The target is an HTH myb-type domain-containing protein from Glomus cerebriforme, possibly a single domain of it: MPRTGIVRSRTRFNENTDNIIINCMASMGHRDDCFARIARIIPPYNARQIASRWRNKLDPQISPEPLTMQEKIFINNKIRGYEMVGEKILWREIIRDLETTFGKRHTDNRLRNYWYSPYSALINHAINQSNGTDQSNGAPAVSPINPVEPEFIPNFINCSFKMNPIF

The starting design is a 74-residue minibinder: SKTREEYLKEFQELYAKYTKEFEKKKPELDAQAEAALESEDDEDDGYVEIDEEEYEEFKGDFEEIFEIYLENQQ

Predicted structure:
């Protein structure tokens, strides 16, 4: 029985391989072809597998914190935007926008796991319930006083909810 | 008008609905993750690891989401 040979051939990385990637990224991470160069050092992994491992696990700038509620709402609004125009979800763009807006680098796995969970649908339902609301009360005093709110969270109305097409 | 308890029951039913939908989709998501790990295509973002620990982290969100739901009912 191989000592660590139960690693599935496709992407199961081990500590030695991880350390090679980390060390290489410290010296060549600025290069556009850095992952292709690393792939030549550690077959059998290809450049995409290495990039994915770095971006989801090894990058030291990845925030250890889970997504906050505000980040979850931001993700839902971004994905709704892609769906409204019939475009593919661009996960790397959402991650970049999260980092710009909230100062935290998240991973593809963290966003996708959240999006495909029941909680993304619950959140989308919760934030969409106000569409068509008639507040006969008439004490809304505060619209539009949100100067510090990011404009990335528009007030969606009448969107047919299908937040997660996989669900 | 509805009471808080009536809204909670409705929201619990929604949670059960979405959880059941997720459970139906989970085998497909697992299969997509396996296929992405084997793919060398340049169009595929590739690696998606289904991480049950991250799913468990989301469970604490129910109460916070419900409060947002209640705010939007007013």
């Amino acid at each position: 029985m191989p000592r660590t040979g139960i690693v599935r051939s496709r992407t199961r990385f081990n500590e030695n391989t991880d350390n090679i990637i980390i060390n290489c990224m410290a010296s060549m991470g600025h290069r556009d072809d850095c992952f292709a160069r690393i792939a030549r050092i550690i077959p059998p992994y290809n450049a995409r597998q290495i990039a994915s491992r770095w971006r989801n696990k090894l990058d030291p700038q990845i925030s250890p914190e889970p997504l906050t509620m505000q980040e979850k709402i931001f993700i839902n609004n971004k994905i709704r935007g892609y769906e409204m125009v019939g475009e593919k979800i661009l996960w790397r763009e959402i991650i970049r926008d999260l980092e710009t807006t909230f100062g935290k680098r998240h991973t593809d796995n963290r966003l996708r796991n959240y999006w495909y969970s029941p909680y993304s649908a619950l959140i989308n339902h919760a934030i969409n319930q106000s569409n068509g609301t008639d507040q006969s009360n008439g004490a809304p005093a505060v619209s539009p006083i949100n100067p510090v709110e990011p404009e990335f969270i528009p007030n969606f109305i009448n969107c047919s909810f299908k937040m997660n097409p996989i669900f | 008008s509805k009471t808080r308890e009536e809204y909670l029951k409705e929201f619990q039913e929604l949670y059960a609905k979405y959880t059941k939908e997720f459970e139906k989709k989970k085998p497909e998501l697992d299969a997509q993750a396996e296929a992405a790990l084997e793919s060398e295509d340049d169009e595929d973002d590739g690696y998606v690891e289904i991480d049950e620990e991250e799913y468990e982290e989301f469970k604490g969100d129910f109460e916070e989401i419900f409060e947002i739901y209640l705010e939007n009912q007013q």

The site centers on a helical stretch of the target, where Pro118, Tyr119, Ala121 and Leu122 offer a largely nonpolar surface, with Met69 nearby. The binder lays two helices against it, while the acidic loop between them meets a polar region that includes the target's Arg48, Asn109, Arg112 and Asn113. All structures and binding outcomes here are computed, and none is measured. Each round mutates the best design so far, the parent, and is compared with it.

Round 1 introduces L29F and Y47H, and predicted binding is unchanged. Phenylalanine rests against the target's Tyr116 from the first helix, as leucine does, and the loop histidine, like the tyrosine, only grazes the target's Ser52 and Asn109. The starting design remains the parent.

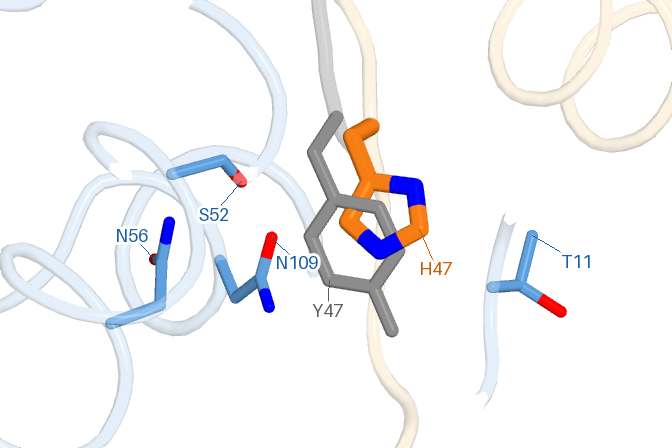
Y47H is shown with the target's Ser52 and Asn109, with the old side chain gray, the new one orange and target residues blue. Here and below, any dashes link polar atoms that lie close in one sampled model; a bond that most other predictions lack is treated as absent in the text.

With E34I and G46A in round 2, predicted binding again holds level, and neither is kept. Isoleucine gives up the first helix's salt bridge to the target's Arg10, while loop position 46 stays marginal. That peripheral ion pair appears to contribute little.

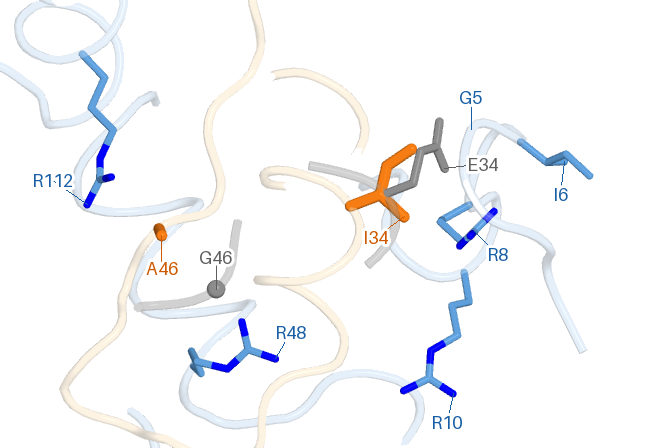
E34I and G46A are shown with the target's Arg8, Arg10, Arg48 and Arg112.

Round 3 pairs F22G with E54R and sharply reduces predicted binding. In the parent, Phe22 of the first helix lies against the target's Tyr116, and Glu54 of the second touches the target's Arg110 and hydrogen-bonds to its Asn113. The discarded variant cannot be placed reliably, but removing a ring, loosening a helix with glycine and setting arginine beside arginine are all plausible costs.

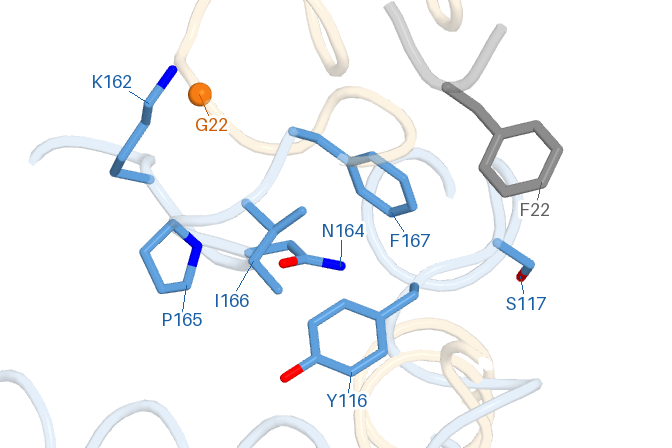
F22G is overlaid on the parent's pose, with the target's Tyr116 and Ser117.

Y18M and N72M follow in round 4, and predicted binding is greatly reduced. The parent's Tyr18, in the first helix, covers the target's Pro118, Ala121 and Leu122, while its Asn72, near the end of the second, hydrogen-bonds to the backbone of the target's Ala126. Methionine could reproduce neither the flat ring nor that bond. No dependable pose emerges to separate these explanations, and the parent stands.

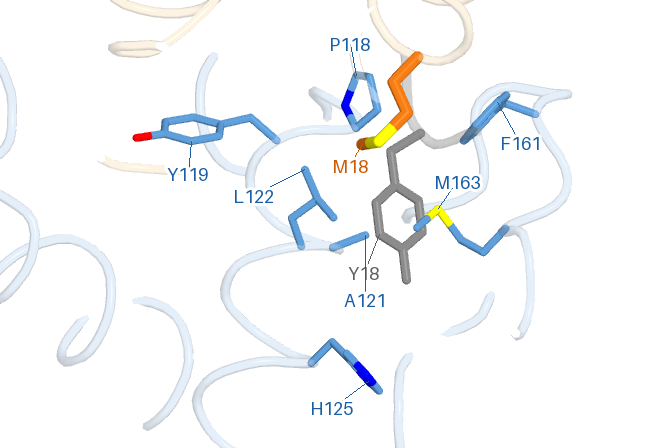
Y18M is shown with the target's Pro118, Ala121, Leu122 and His125.

In round 5, F22W and I50P improve predicted binding. Tryptophan lies against the target's Ser117 and Pro118 and hydrogen-bonds to the backbone of its Tyr116, something phenylalanine cannot do. Loop position 50 only brushes the target's Asn113 with either residue. The indole is the more visible explanation, though proline may help by stiffening the loop. Both pass into the new parent.

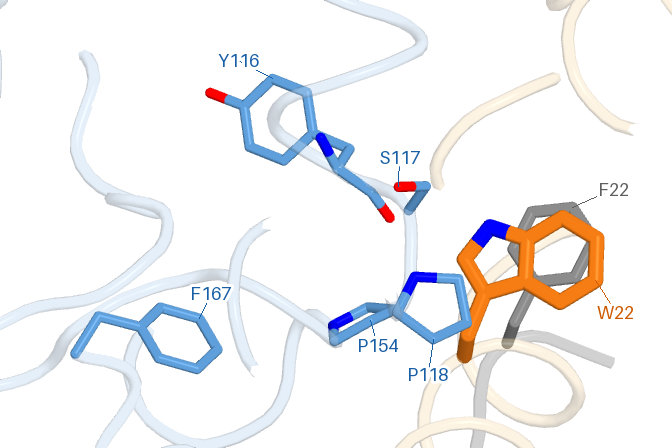
F22W is shown with the target's Tyr116, Ser117 and Pro118.

Round 6 brings F62V and E63P to the second helix, and predicted binding is improved again. Valine meets the target's Tyr119 where phenylalanine met its Leu122, and position 63 has no lasting contact before or after. As the pose shifts, the binder's Tyr18 gains a hydrogen bond to the target's His125, and its Asp45 a backbone hydrogen bond with the target's Arg112. The smaller side chain, or a proline-induced bend, may let the binder settle differently. Both are retained.

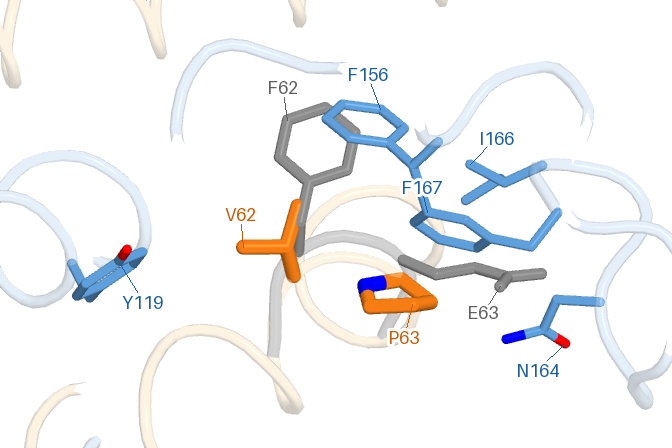
F62V and E63P are shown with the target's Tyr119 and Phe167, with the old binder overlaid on the new pose.

E49I and E54Q, in round 7, also improve predicted binding and are carried forward. The loop's backbone at position 49 now hydrogen-bonds to the target's Asn109 as well as its Asn113. Gln54 keeps the bond to Asn113 and trades a salt bridge with the target's Arg110 for a hydrogen bond to that residue's backbone. The binder's Tyr55 also bonds to Asn113, suggesting that a fuller hydrogen-bond network can outweigh an ion pair here.

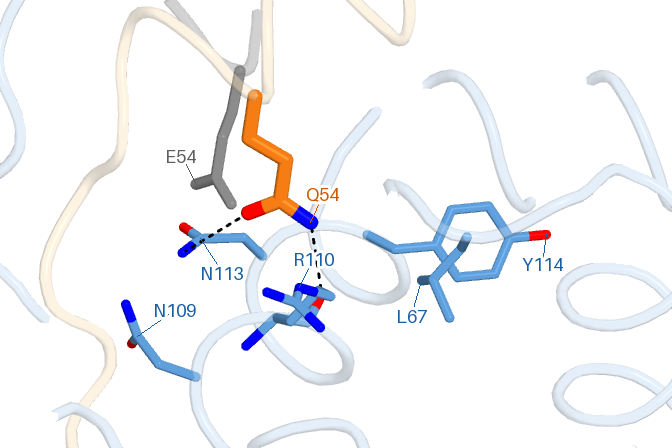
E54Q is shown with the target's Asn109, Arg110 and Asn113, with the old binder overlaid on the new pose.

Round 8 combines Q54D, Y55S, E57W and I65L in the second helix, and predicted binding falls steeply. Asp54 forms a salt bridge with the target's Arg110, but neither it nor Ser55 holds on to the target's Asn113, and the binder's Val48 and Ile49 lose contacts too. Trp57 and Leu65 touch more of the target than their predecessors, evidently without compensating. Damage to the network around Asn113 is a likely cause, and all four are dropped.

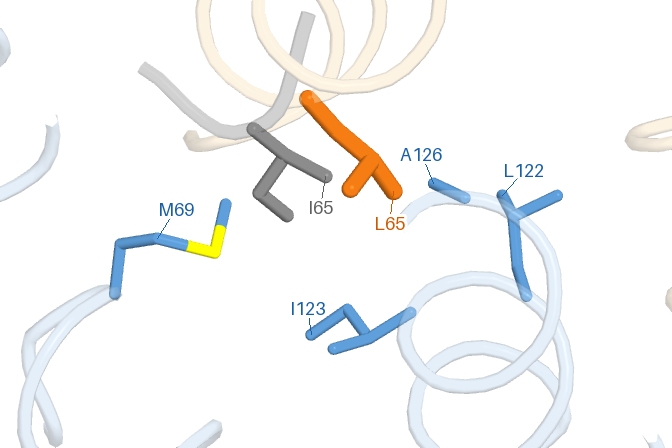
I65L is shown with the target's Met69, Leu122, Ile123 and Ala126.

With L8V and N72I, round 9 greatly reduces predicted binding, so the parent stays. Position 8, in the first helix, makes no regular contact either way. Ile72 touches the target's Ile127 and Ser130 but cannot supply asparagine's hydrogen bond to the target's Ala126. Together with round 4, this suggests that the bond matters, although valine may also weaken the binder's helix.

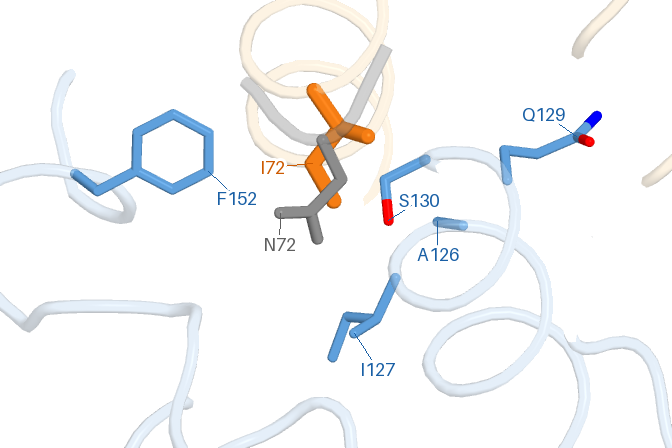
N72I is shown with the target's Ala126, Ile127 and Ser130.

Round 10 places D42E and G46D in the loop and leaves predicted binding unchanged. Position 42 exchanges contact with the target's Gln49 for a glancing one with its Arg48, while Asp46 gains a hydrogen bond to the target's Tyr116. The small gain and loss may cancel, and neither mutation is adopted.

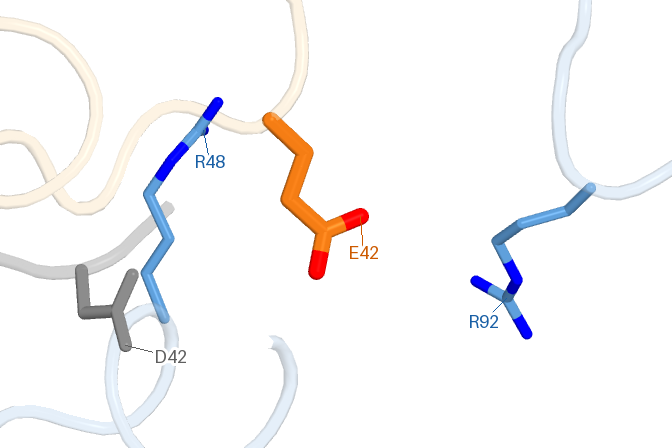
D42E is shown with the target's Arg48 and Arg92, with the old binder overlaid on the new pose.

K25S, L29Q, A35L and Y55D make up round 11, and predicted binding is much reduced. The three first-helix positions have little or no contact before or after. Asp55 loses tyrosine's hold on the target's Asn113, and the binder's Val48 and Ile49 shed the same contacts as in round 8. Tyr55 may therefore help seat the loop, though it is never changed alone. The variant is set aside.

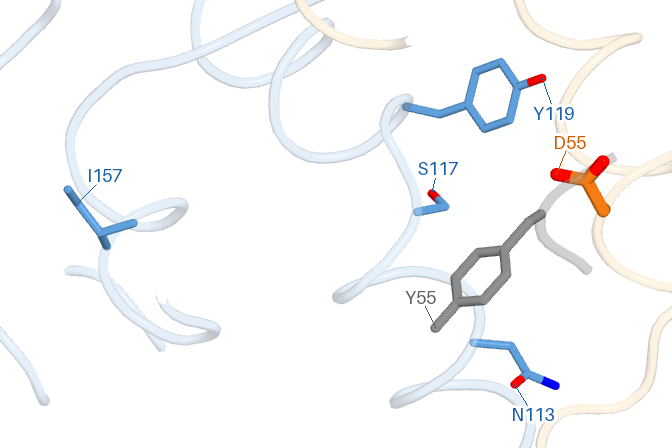
Y55D is shown with the target's Asn113, Ser117 and Tyr119.

In round 12, Y18K and V62Q strongly reduce predicted binding and are discarded. Lys18 keeps contact with the target's Ala121 but loses its Pro118 and Leu122, along with the hydrogen bond to its His125. Gln62 hydrogen-bonds to the target's Tyr119, yet brings a polar group among aromatic rings, which may be costly. The binder's Phe11 also leaves the target's Leu122.

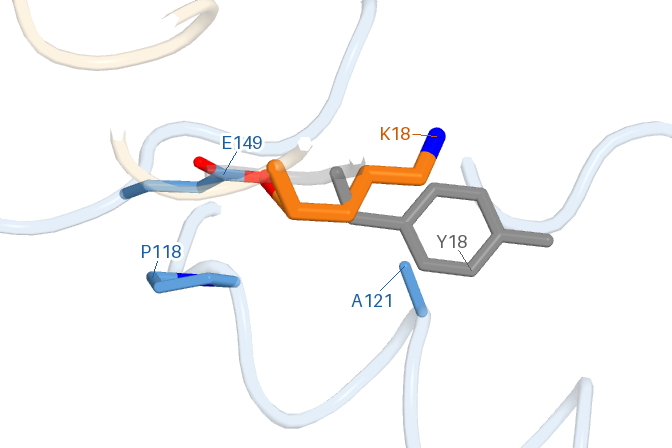
Y18K is shown with the target's Pro118 and Ala121, with the old binder overlaid on the new pose.

Round 13 introduces Y18D, G46D, F58Q and G60K, and predicted binding is improved. Unlike lysine, Asp18 preserves both the contact with the target's Pro118 and the hydrogen bond to its His125, so these may matter more than the ring itself. In the second helix, Gln58 retains only the target's Tyr114 and Tyr119 from phenylalanine's wider footprint. Asp46 and Lys60 make little or no contact. In the shifted pose, the binder's Trp22 reaches the target's Phe156, and its Tyr55 moves from the target's Asn113 to Pro118, while the backbone of the binder's Asp51 picks up Asn113. No single mutation can be credited, and all four enter the parent.

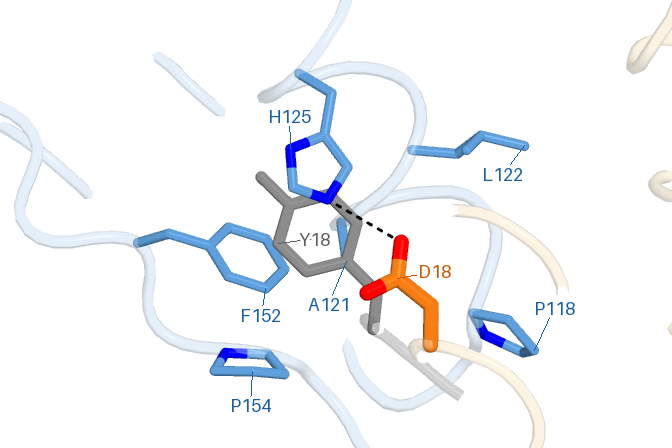
Y18D is shown with the target's Pro118, Ala121, Leu122 and His125.

L14V and A16P alter the first helix in round 14, and predicted binding drops heavily. Val14 still touches the target's His125, and position 16 stays out of contact, but the binder's Asp18 loses all three of its partners. Proline probably distorts the helix that presents Asp18, and valine is itself a poorer helix former than leucine. Neither is kept.

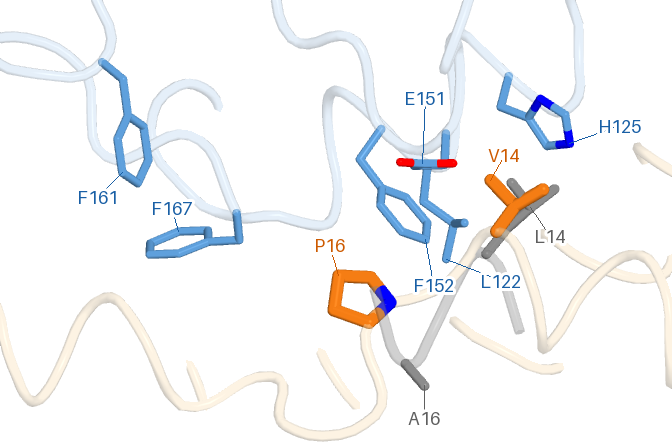
L14V and A16P are shown with the target's Leu122 and His125.

Round 15 shortens two side chains with E21D and Q73N, and predicted binding is about the same. Position 21, in the first helix, releases the target's Phe156, as does the binder's Trp22, and position 73 loses its hydrogen bond to the target's Gln129. These outer contacts seem dispensable, and the parent remains.

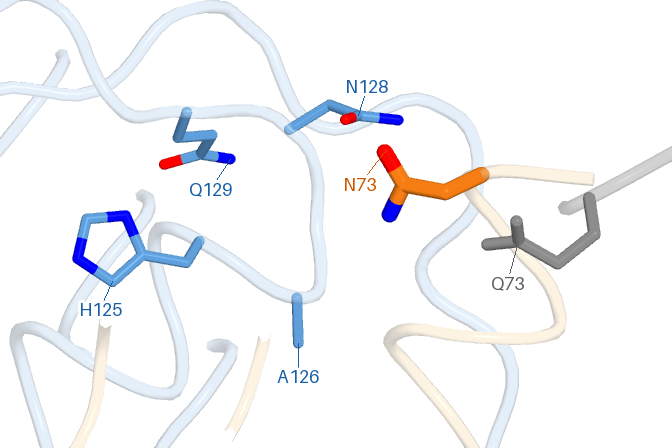
Q73N is shown with the target's Ala126 and Gln129.

K25M and E43Q, in round 16, leave predicted binding unchanged and are not adopted. The binder's Met25 and Trp22 lose touch with the target's Phe156, and loop position 43 gives up a backbone hydrogen bond with the target's Arg48. Again, contacts at the rim appear to count for little.

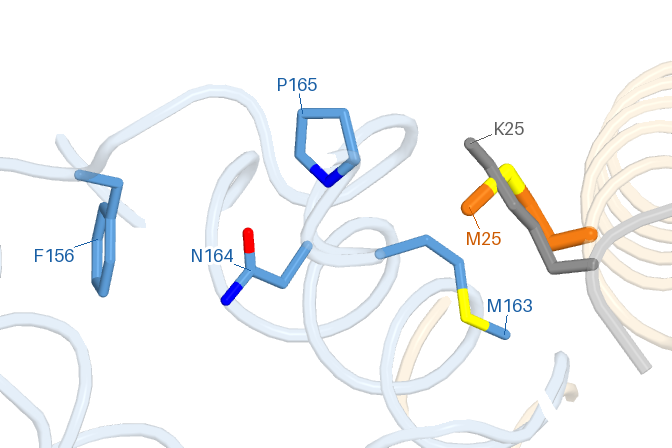
K25M is shown with the target's Phe156 and Met163.

The best design is that of round 13, with a confidently modelled interface and predicted binding greatly improved over the start. It carries Y18D, F22W, G46D, E49I, I50P, E54Q, F58Q, G60K, F62V and E63P: SKTREEYLKEFQELYAKDTKEWEKKKPELDAQAEAALESEDDEDDDYVIPDEEQYEEQKKDVPEIFEIYLENQQ

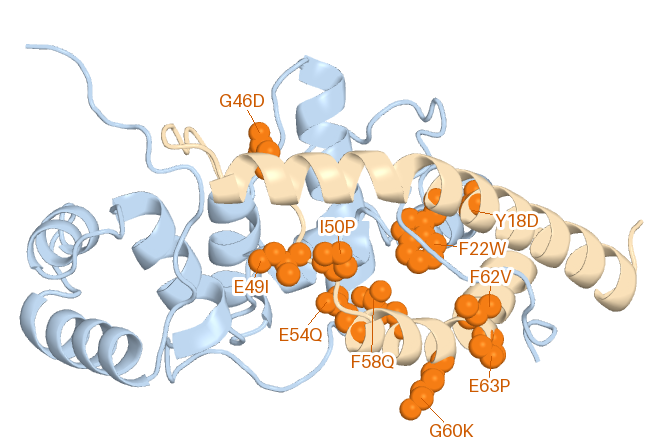
The whole final complex has the target in pale blue, the binder in pale orange and side chains that differ from the start as orange spheres.

For this target, the predictions favor a nonpolar center bordered by well-placed hydrogen bonds. The binder's Phe11, Tyr15, Val62 and Ile65 together cover the target's Tyr119 and Leu122, with a small nonpolar residue preferred at 62. Binder position 22 suits tryptophan, which reaches the target's Pro118 and Tyr116 backbone, and position 18 suits aspartate or tyrosine, able to bond to the target's His125. Gln54 and the loop backbone at 49 and 51 engage the target's Asn113 and its neighbors, while the binder's Tyr55 and Asn72 are worth preserving. Rim contacts with the target's Arg10, Arg48, Gln129 and Phe156 appear optional.

Because mutations always come in groups, the warnings are inferences. The predictions disfavor glycine at binder position 22, proline at 16, lysine or methionine at 18, arginine or aspartate at 54, small polar residues at 55, glutamine at 62 and nonpolar replacements at 72.